Mutating a nanobody against an AraC family transcriptional regulator, round by round

The target is an AraC family transcriptional regulator from Betaproteobacteria, and the sequence shown may be only one domain of it.

Target sequence: MTLYSTFEAFKAAAEEEGFDEVLVREWGPLHETAEHEHPFDVRAQMVSGDFWLTLNGQTQHLKPGDTFRVPRHTRHSEKYGPAGATFWAARAN

Starting nanobody, numbered sequentially from its first residue: QVQLVESGGRLVQTGGSLRLSCAASGDTSSINAMGWFRQAPGKEREFVAAILLSDGSTYYADSVAGRFTISRDNAKNTVALQMNSLKPEDTAIYYCAALVMIGGRSGFAYWGQGTQVTVSS

Here is the predicted structure of the unmutated complex.
């Protein structure tokens, strides 16, 4: 697994791999979502904070430096820690 | 507006237990979570614990996990912090705080006046 030190490096690598939308996502303290899905694949790298991702009946606790994926059309829900979280996200539409 | 009133802070010995309580009043319909922060002399205020009002999920700082338990009474808009196995490092003013979400942004917008907890060696 490759970890990137800058958003620009993450973006360049993601574009080389065929992801067509790359962005910074920022979330406030204790933000949460209901279960939902989206029509694009996501690959992401955690930058700061804490994030609990629930999909396929299992919850991952993600910390800075962890990576995660959410395949398109996969039901998932999200909870963010008391300091919120930031991650870099690459989408394949 | 929301008012938060803490109670329960006092002097306890190392290894002891203490229960803090926080009652919320006023327009509490906008509150998404309630929690506790603490501030020791000369230090920055730090997160201790929180509970989401939506589903009761709880969050703890690493320094207190396994020793502290947050709980709520939904009918009374009250949260409690049970503190076990207390250490001198837990000495601080403990603040109750309430989280709101406005326009998709979340933040701890309401704060109590604090209650002093002192753990003697």

Every structure and every binding result described here comes from computation; nothing has been measured in the laboratory.

The first round tries S106N, in the nanobody's CDR3. The starting design has no reliable modelled position on the target, so there is no telling what S106 touches. Asparagine is bulkier than serine, though both are polar and uncharged. Predicted binding is reduced, and the starting design remains the best design so far. With N106 the model still finds no dependable placement, so the contacts offer no explanation.

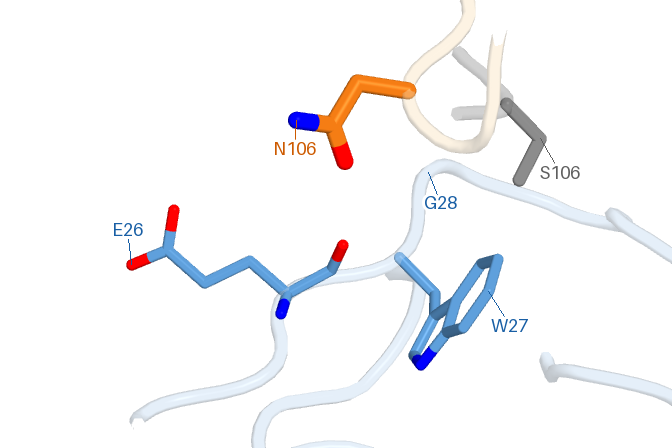
S106N, with the old side chain gray, the new one orange and target residues E26, W27 and G28 blue; the old binder is laid onto the new pose. In every panel, a dashed line is a polar contact in that particular model; some don't hold up in repeat predictions, and the text doesn't count them.

The next round joins two mutations, Y59R + L99V. Y59 is in CDR2 and L99 in CDR3, and the contacts of both are unknown for the same reason as before. Y59R replaces an aromatic ring with a long, positively charged chain, while L99V only trims a nonpolar side chain. The pair is expected to be a weaker binder than the starting design, which stays in place. The complex is again too uncertain to read contacts from, and since the two mutations arrive together, neither can be blamed alone.

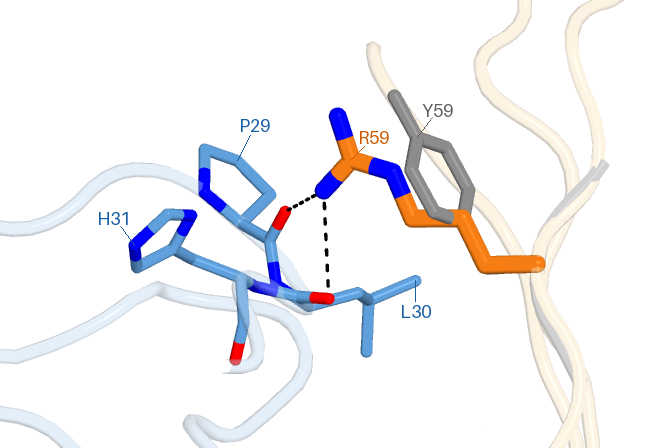
Y59R beside target residues P29, L30 and H31, with the old binder laid onto the new pose.

L52D comes next, in CDR2. What L52 touches in the starting design cannot be said. The mutation exchanges a nonpolar side chain for a negatively charged one, a drastic change in character. It is predicted to be deleterious, and the starting design is kept. There is still no trustworthy pose, so whether the charge itself does the harm remains open.

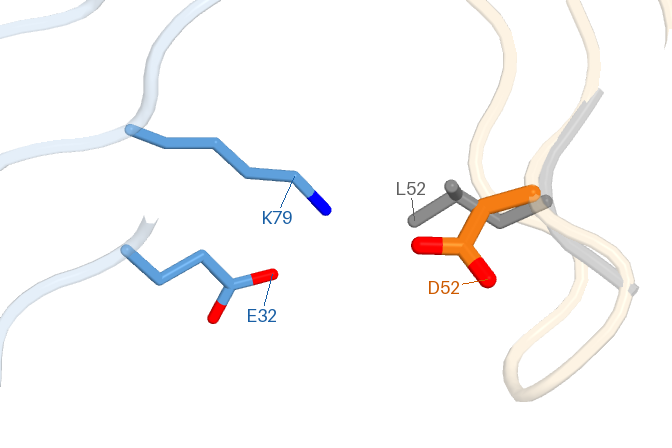
L52D beside target residues E32 and K79, with the old binder laid onto the new pose.

Another CDR2 position, S54, is changed in the following round: S54K puts a long, positively charged side chain where a small polar one was. The contacts of S54 are as uncertain as the rest of the starting complex. Computed binding goes down, and the mutation is dropped. K54 does not bring a reliable interface with it, and the model gives no structural reason for the loss.

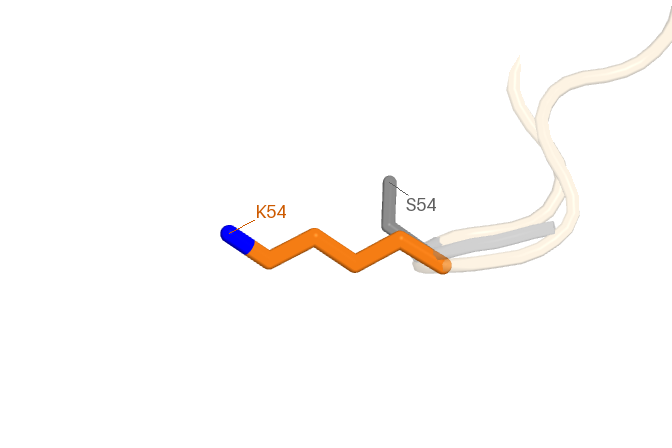
S54K, with no target residue close enough to be drawn and the old binder laid onto the new pose.

Y59 is then revisited by itself, as Y59P. Its contacts in the starting design are still unknown. Proline removes the aromatic ring and the hydroxyl group, and it also restricts the backbone. This mutation is expected to reduce affinity, so the starting design continues as the best so far. No P59 contact can be assigned with confidence; losing the tyrosine side chain may matter, but the model cannot show it.

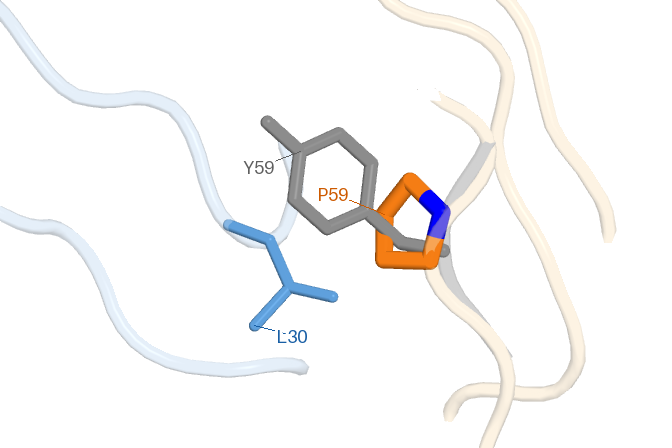
Y59P beside target residue L30, with the old binder laid onto the new pose.

In the next round, G107W places the largest aromatic side chain at a CDR3 position that had no side chain at all. As with the others, G107 has no known contacts. Predicted binding is greatly improved, and G107W is carried forward. The complex can now be modelled with confidence, yet W107 itself makes only slight contact with the target's P29. That contact seems too small to account for such a large gain, and the model does not show where the rest comes from.

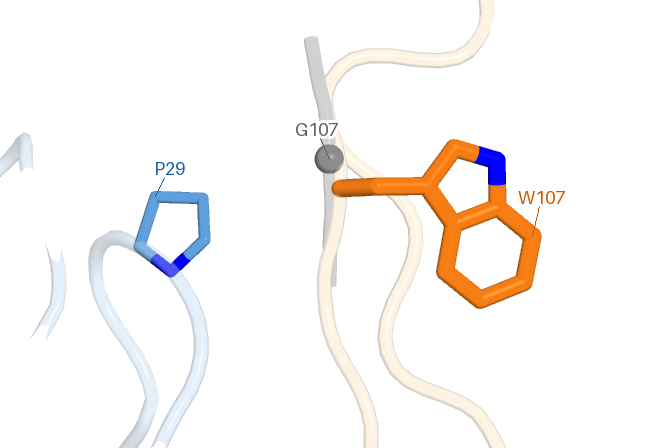
G107W beside target residue P29.

With a usable interface in view, M101Q changes another CDR3 residue. M101 lies against the target's H31 and E32. The mutation is predicted to be beneficial, a plain gain over the G107W design, and it becomes part of the best design so far. Q101 keeps its packing against H31 and adds a hydrogen bond to the backbone of E32. Elsewhere, the binder's D55 no longer sits close to E32, where two negative charges would repel. A likely reason for the gain is that glutamine's polar side chain can form a hydrogen bond that methionine's cannot.

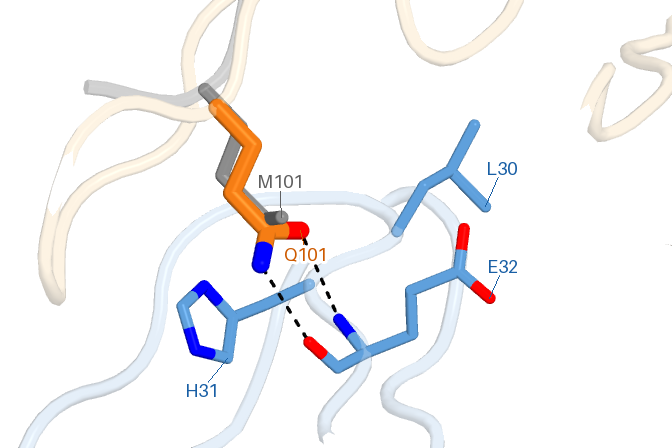
M101Q beside target residues L30, H31 and E32.

L52I + Q101N alters CDR2 and CDR3 together. In the best design so far, L52 packs against the target's L30 and K79, while Q101 rests on H31 and hydrogen-bonds to the backbone of E32. The double mutant is expected to be a much weaker binder, and it is set aside. The confident interface disappears. Both replacements keep the general chemistry of the originals, isoleucine being nonpolar and asparagine carrying an amide, so the loss may come from shape or reach, but the round does not show which mutation is responsible.

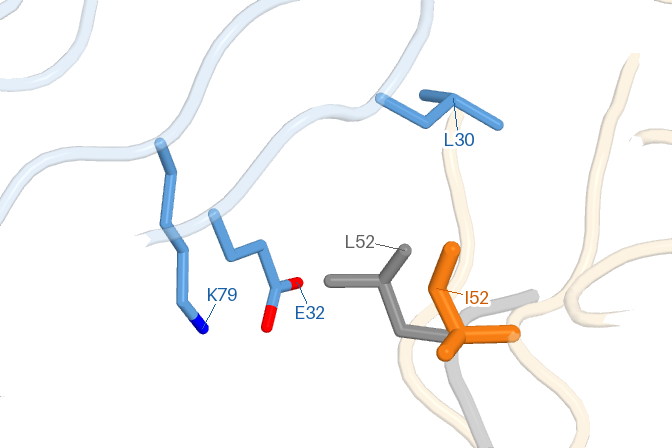
L52I beside target residues L30, E32 and K79.

N32W turns to CDR1, where N32 only grazes the target's E32. Tryptophan offers far more surface but gives up the amide. The mutation is predicted to be strongly deleterious, and N32 stays. W32 does pack against E32, but D55 returns to an unfavorable position near that same glutamate, and L52 loses its contact with K79. The extra contact probably costs more than it brings, because it comes with repulsion between like charges.

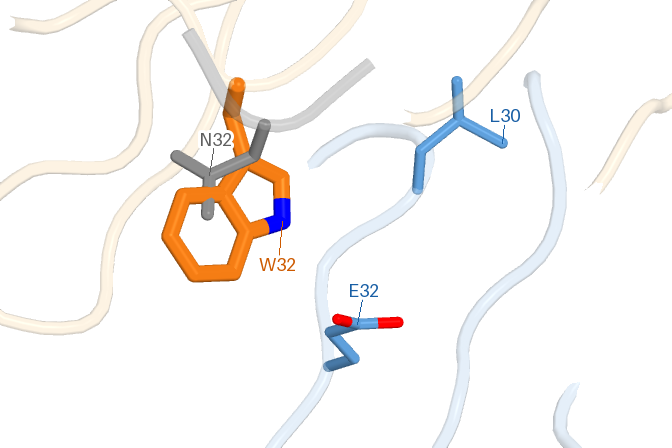
N32W beside target residues L30 and E32.

S106N is now tried again, this time in a design with a defined interface. Here S106 hydrogen-bonds to the backbone of the target's G28 and P29 and also packs against H31. Computed binding goes down sharply, so serine is kept. With N106 there is no longer a dependable pose. Asparagine can also form hydrogen bonds, so polarity alone does not explain the result; its larger side chain may simply not fit.

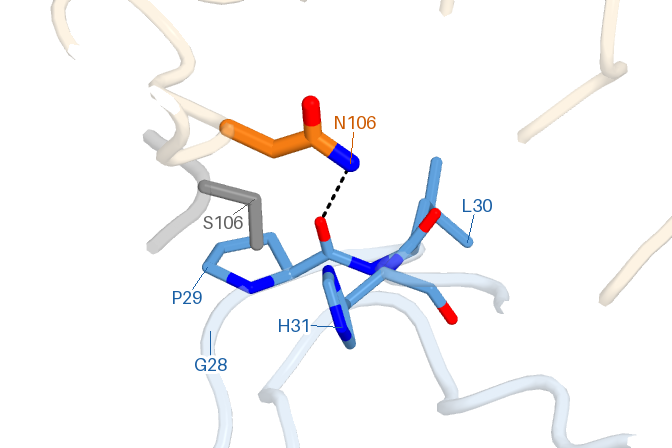
S106N beside target residues G28, P29, L30 and H31.

Two tyrosines come in together as L52Y + Q101Y. The residues they replace are the same CDR2 leucine, which packs on L30 and K79, and the same CDR3 glutamine, which contacts H31 and hydrogen-bonds to the backbone of E32. Affinity is expected to fall by a large margin, and neither tyrosine is kept. The modelled interface is lost again. Two bulky aromatic rings may be too much for the space available, though their separate effects cannot be told apart.

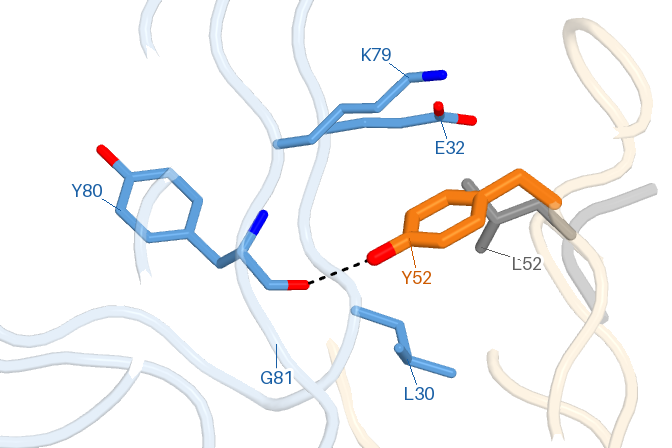
L52Y beside target residues L30, E32, K79, Y80 and G81.

L52F + F108K pairs another aromatic at position 52 with a charge in CDR3. L52 still packs on L30 and K79, and F108 packs on P29 and L30. The pair is predicted to be highly deleterious, leaving the best design so far unchanged. Neither new residue has a contact that can be trusted. F108K puts a positive charge where a nonpolar ring met nonpolar residues, which is a plausible source of trouble, but L52F may contribute as well.

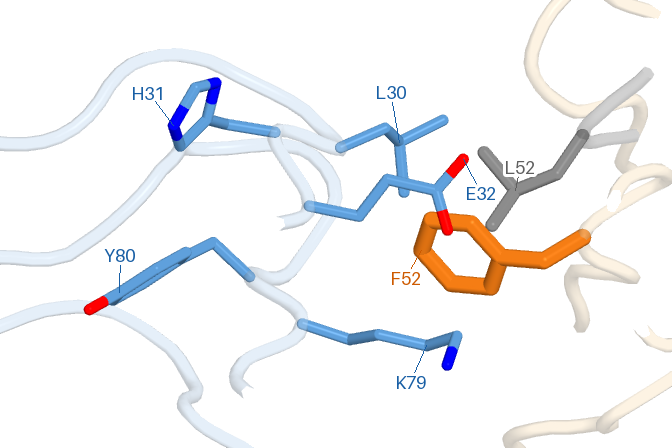
L52F beside target residues L30, H31, E32, K79 and Y80.

Q101P tests position 101 without a partner. Q101 is still resting on H31 and hydrogen-bonding to the backbone of E32. Predicted binding is greatly reduced, and glutamine remains. P101 leaves no confident interface. Proline has no polar side chain with which to replace the hydrogen bond, and it stiffens the loop; either could contribute.

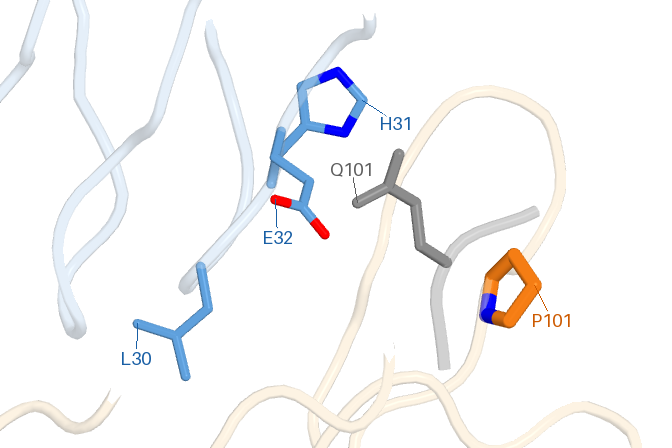
Q101P beside target residues L30, H31 and E32.

S57T + L99N combines a small change in CDR2 with a change of polarity in CDR3. S57 just reaches the target's K79, and L99 packs on P29 and L30. Together they are expected to enhance affinity, and both are carried forward. T57 now packs on K79, while N99 hydrogen-bonds to the backbone of P29 and still packs on L30. In CDR1, N32 gains hydrogen bonds to E32 and to the backbone of L30, and A33 packs on L30; L52 gives up its contact with L30. The added hydrogen bonds are a reasonable explanation, but the gain belongs to the pair, since neither mutation is tested alone.

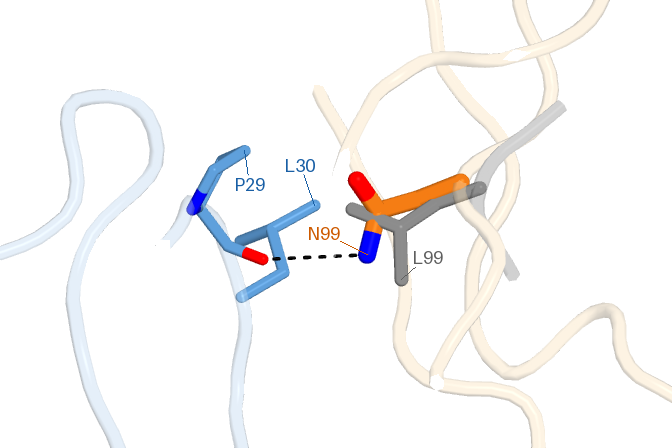
L99N beside target residues P29 and L30.

G103Y adds a large aromatic side chain in CDR3, where G103 has only a marginal contact with H31. Predicted binding is essentially unchanged, so the mutation is not carried forward. Y103 touches H31 just as lightly as glycine did. The new ring probably points away from the target and so adds little.

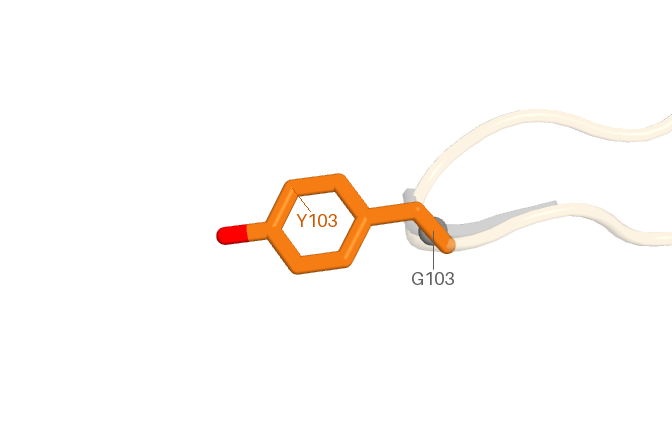
G103Y, with no target residue close enough to be drawn.

One position along, G104D brings in a negative charge. G104 makes faint contact with the target's W27 and H31. The mutation is predicted to be neutral, and glycine stays. D104 packs on W27 but no longer touches H31, so one contact grows as another goes, which may be why the result barely moves.

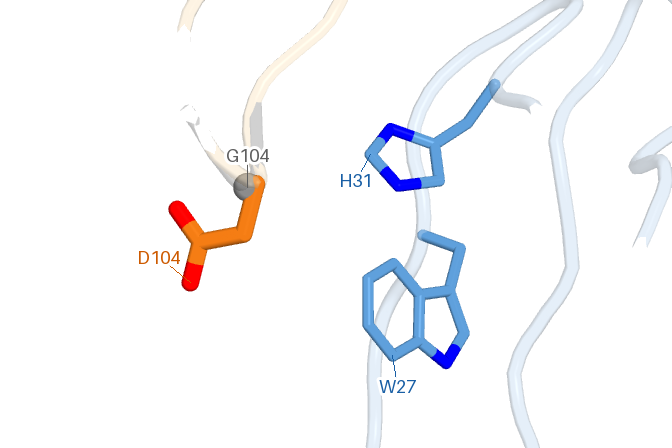
G104D beside target residues W27 and H31.

A33V makes a small nonpolar residue in CDR1 slightly larger. A33 packs on L30. The valine version is expected to be a far weaker binder, and alanine is retained. The confident pose is lost with V33. Because both side chains are nonpolar, size is the likelier problem: there may be no room for the extra carbons.

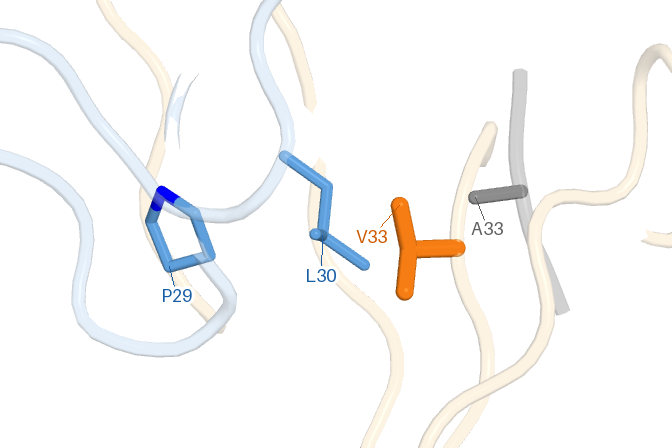
A33V beside target residues P29 and L30.

L52M exchanges one flexible nonpolar side chain for another in CDR2. L52 now packs on E32 and K79. Computed binding stays level, and leucine is kept. M52 still packs on E32 but trades K79 for L30, while N32 loses its hydrogen bond to E32. These gains and losses may roughly cancel.

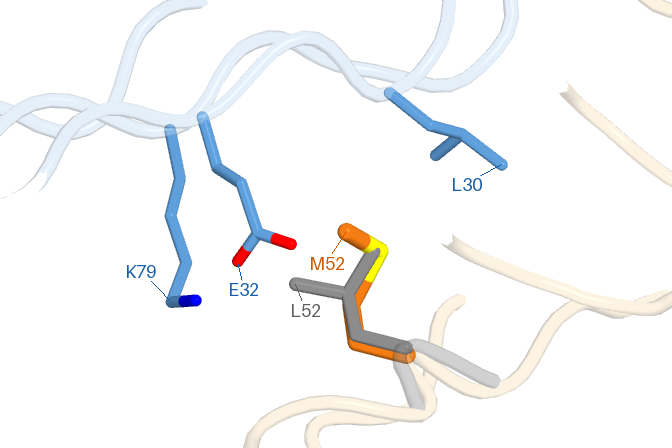
L52M beside target residues L30, E32 and K79.

The overall best is therefore the design carrying G107W, M101Q, S57T and L99N, and its predicted binding is far better than that of the starting nanobody.

Final nanobody: QVQLVESGGRLVQTGGSLRLSCAASGDTSSINAMGWFRQAPGKEREFVAAILLSDGTTYYADSVAGRFTISRDNAKNTVALQMNSLKPEDTAIYYCAANVQIGGRSWFAYWGQGTQVTVSS

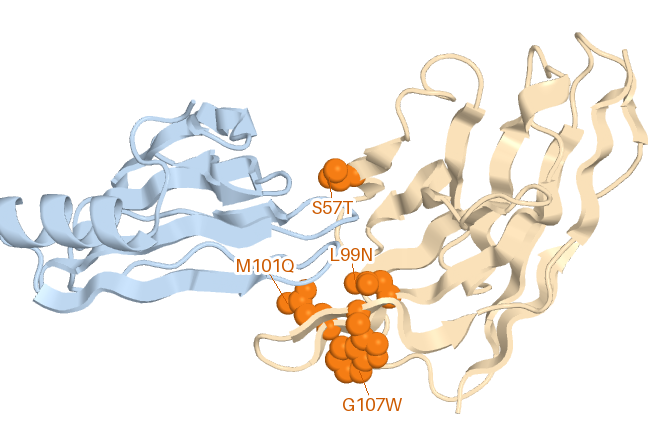
The whole final complex, with the target pale blue, the binder pale orange and the side chains that differ from the start shown as orange spheres.

What this target wants, as far as the predictions go, is a close fit around the loop from G28 to E32, with further contacts at W52, K79 and P82. CDR3 carries much of it. Position 99 does well with asparagine, which pairs a backbone hydrogen bond with packing on L30, although its benefit was seen only alongside S57T. Position 101 favors glutamine over methionine, and proline is best avoided there. Position 106 calls for a small polar residue: serine reaches the backbone of G28 and P29, and asparagine fails in both settings. At 108, phenylalanine packs on P29 and L30; lysine looks risky, though it was tried only with L52F. Tryptophan at 107 is strongly favored for reasons the contacts leave unclear.

In CDR1, N32 hydrogen-bonds to E32 and to the backbone of L30, and tryptophan is a poor substitute. A33 needs to stay small. In CDR2, position 52 accepts leucine or methionine, while aspartate is disfavored; isoleucine, tyrosine and phenylalanine appear only in failing pairs, so their own effects are unsettled. S54 hydrogen-bonds to E32, T57 packs on K79, and Y59 packs on L30, W52 and P82, joined there by the framework residue F47. Replacing S54 with lysine or Y59 with proline lowered predicted binding even in the starting design.

Charge needs care. D55 forms a salt bridge with K79, but the same aspartate is a liability when it drifts toward E32. The predictions favor polar side chains that reach the loop's backbone, nonpolar ones against L30 and P29, and no added bulk where the fit is already tight.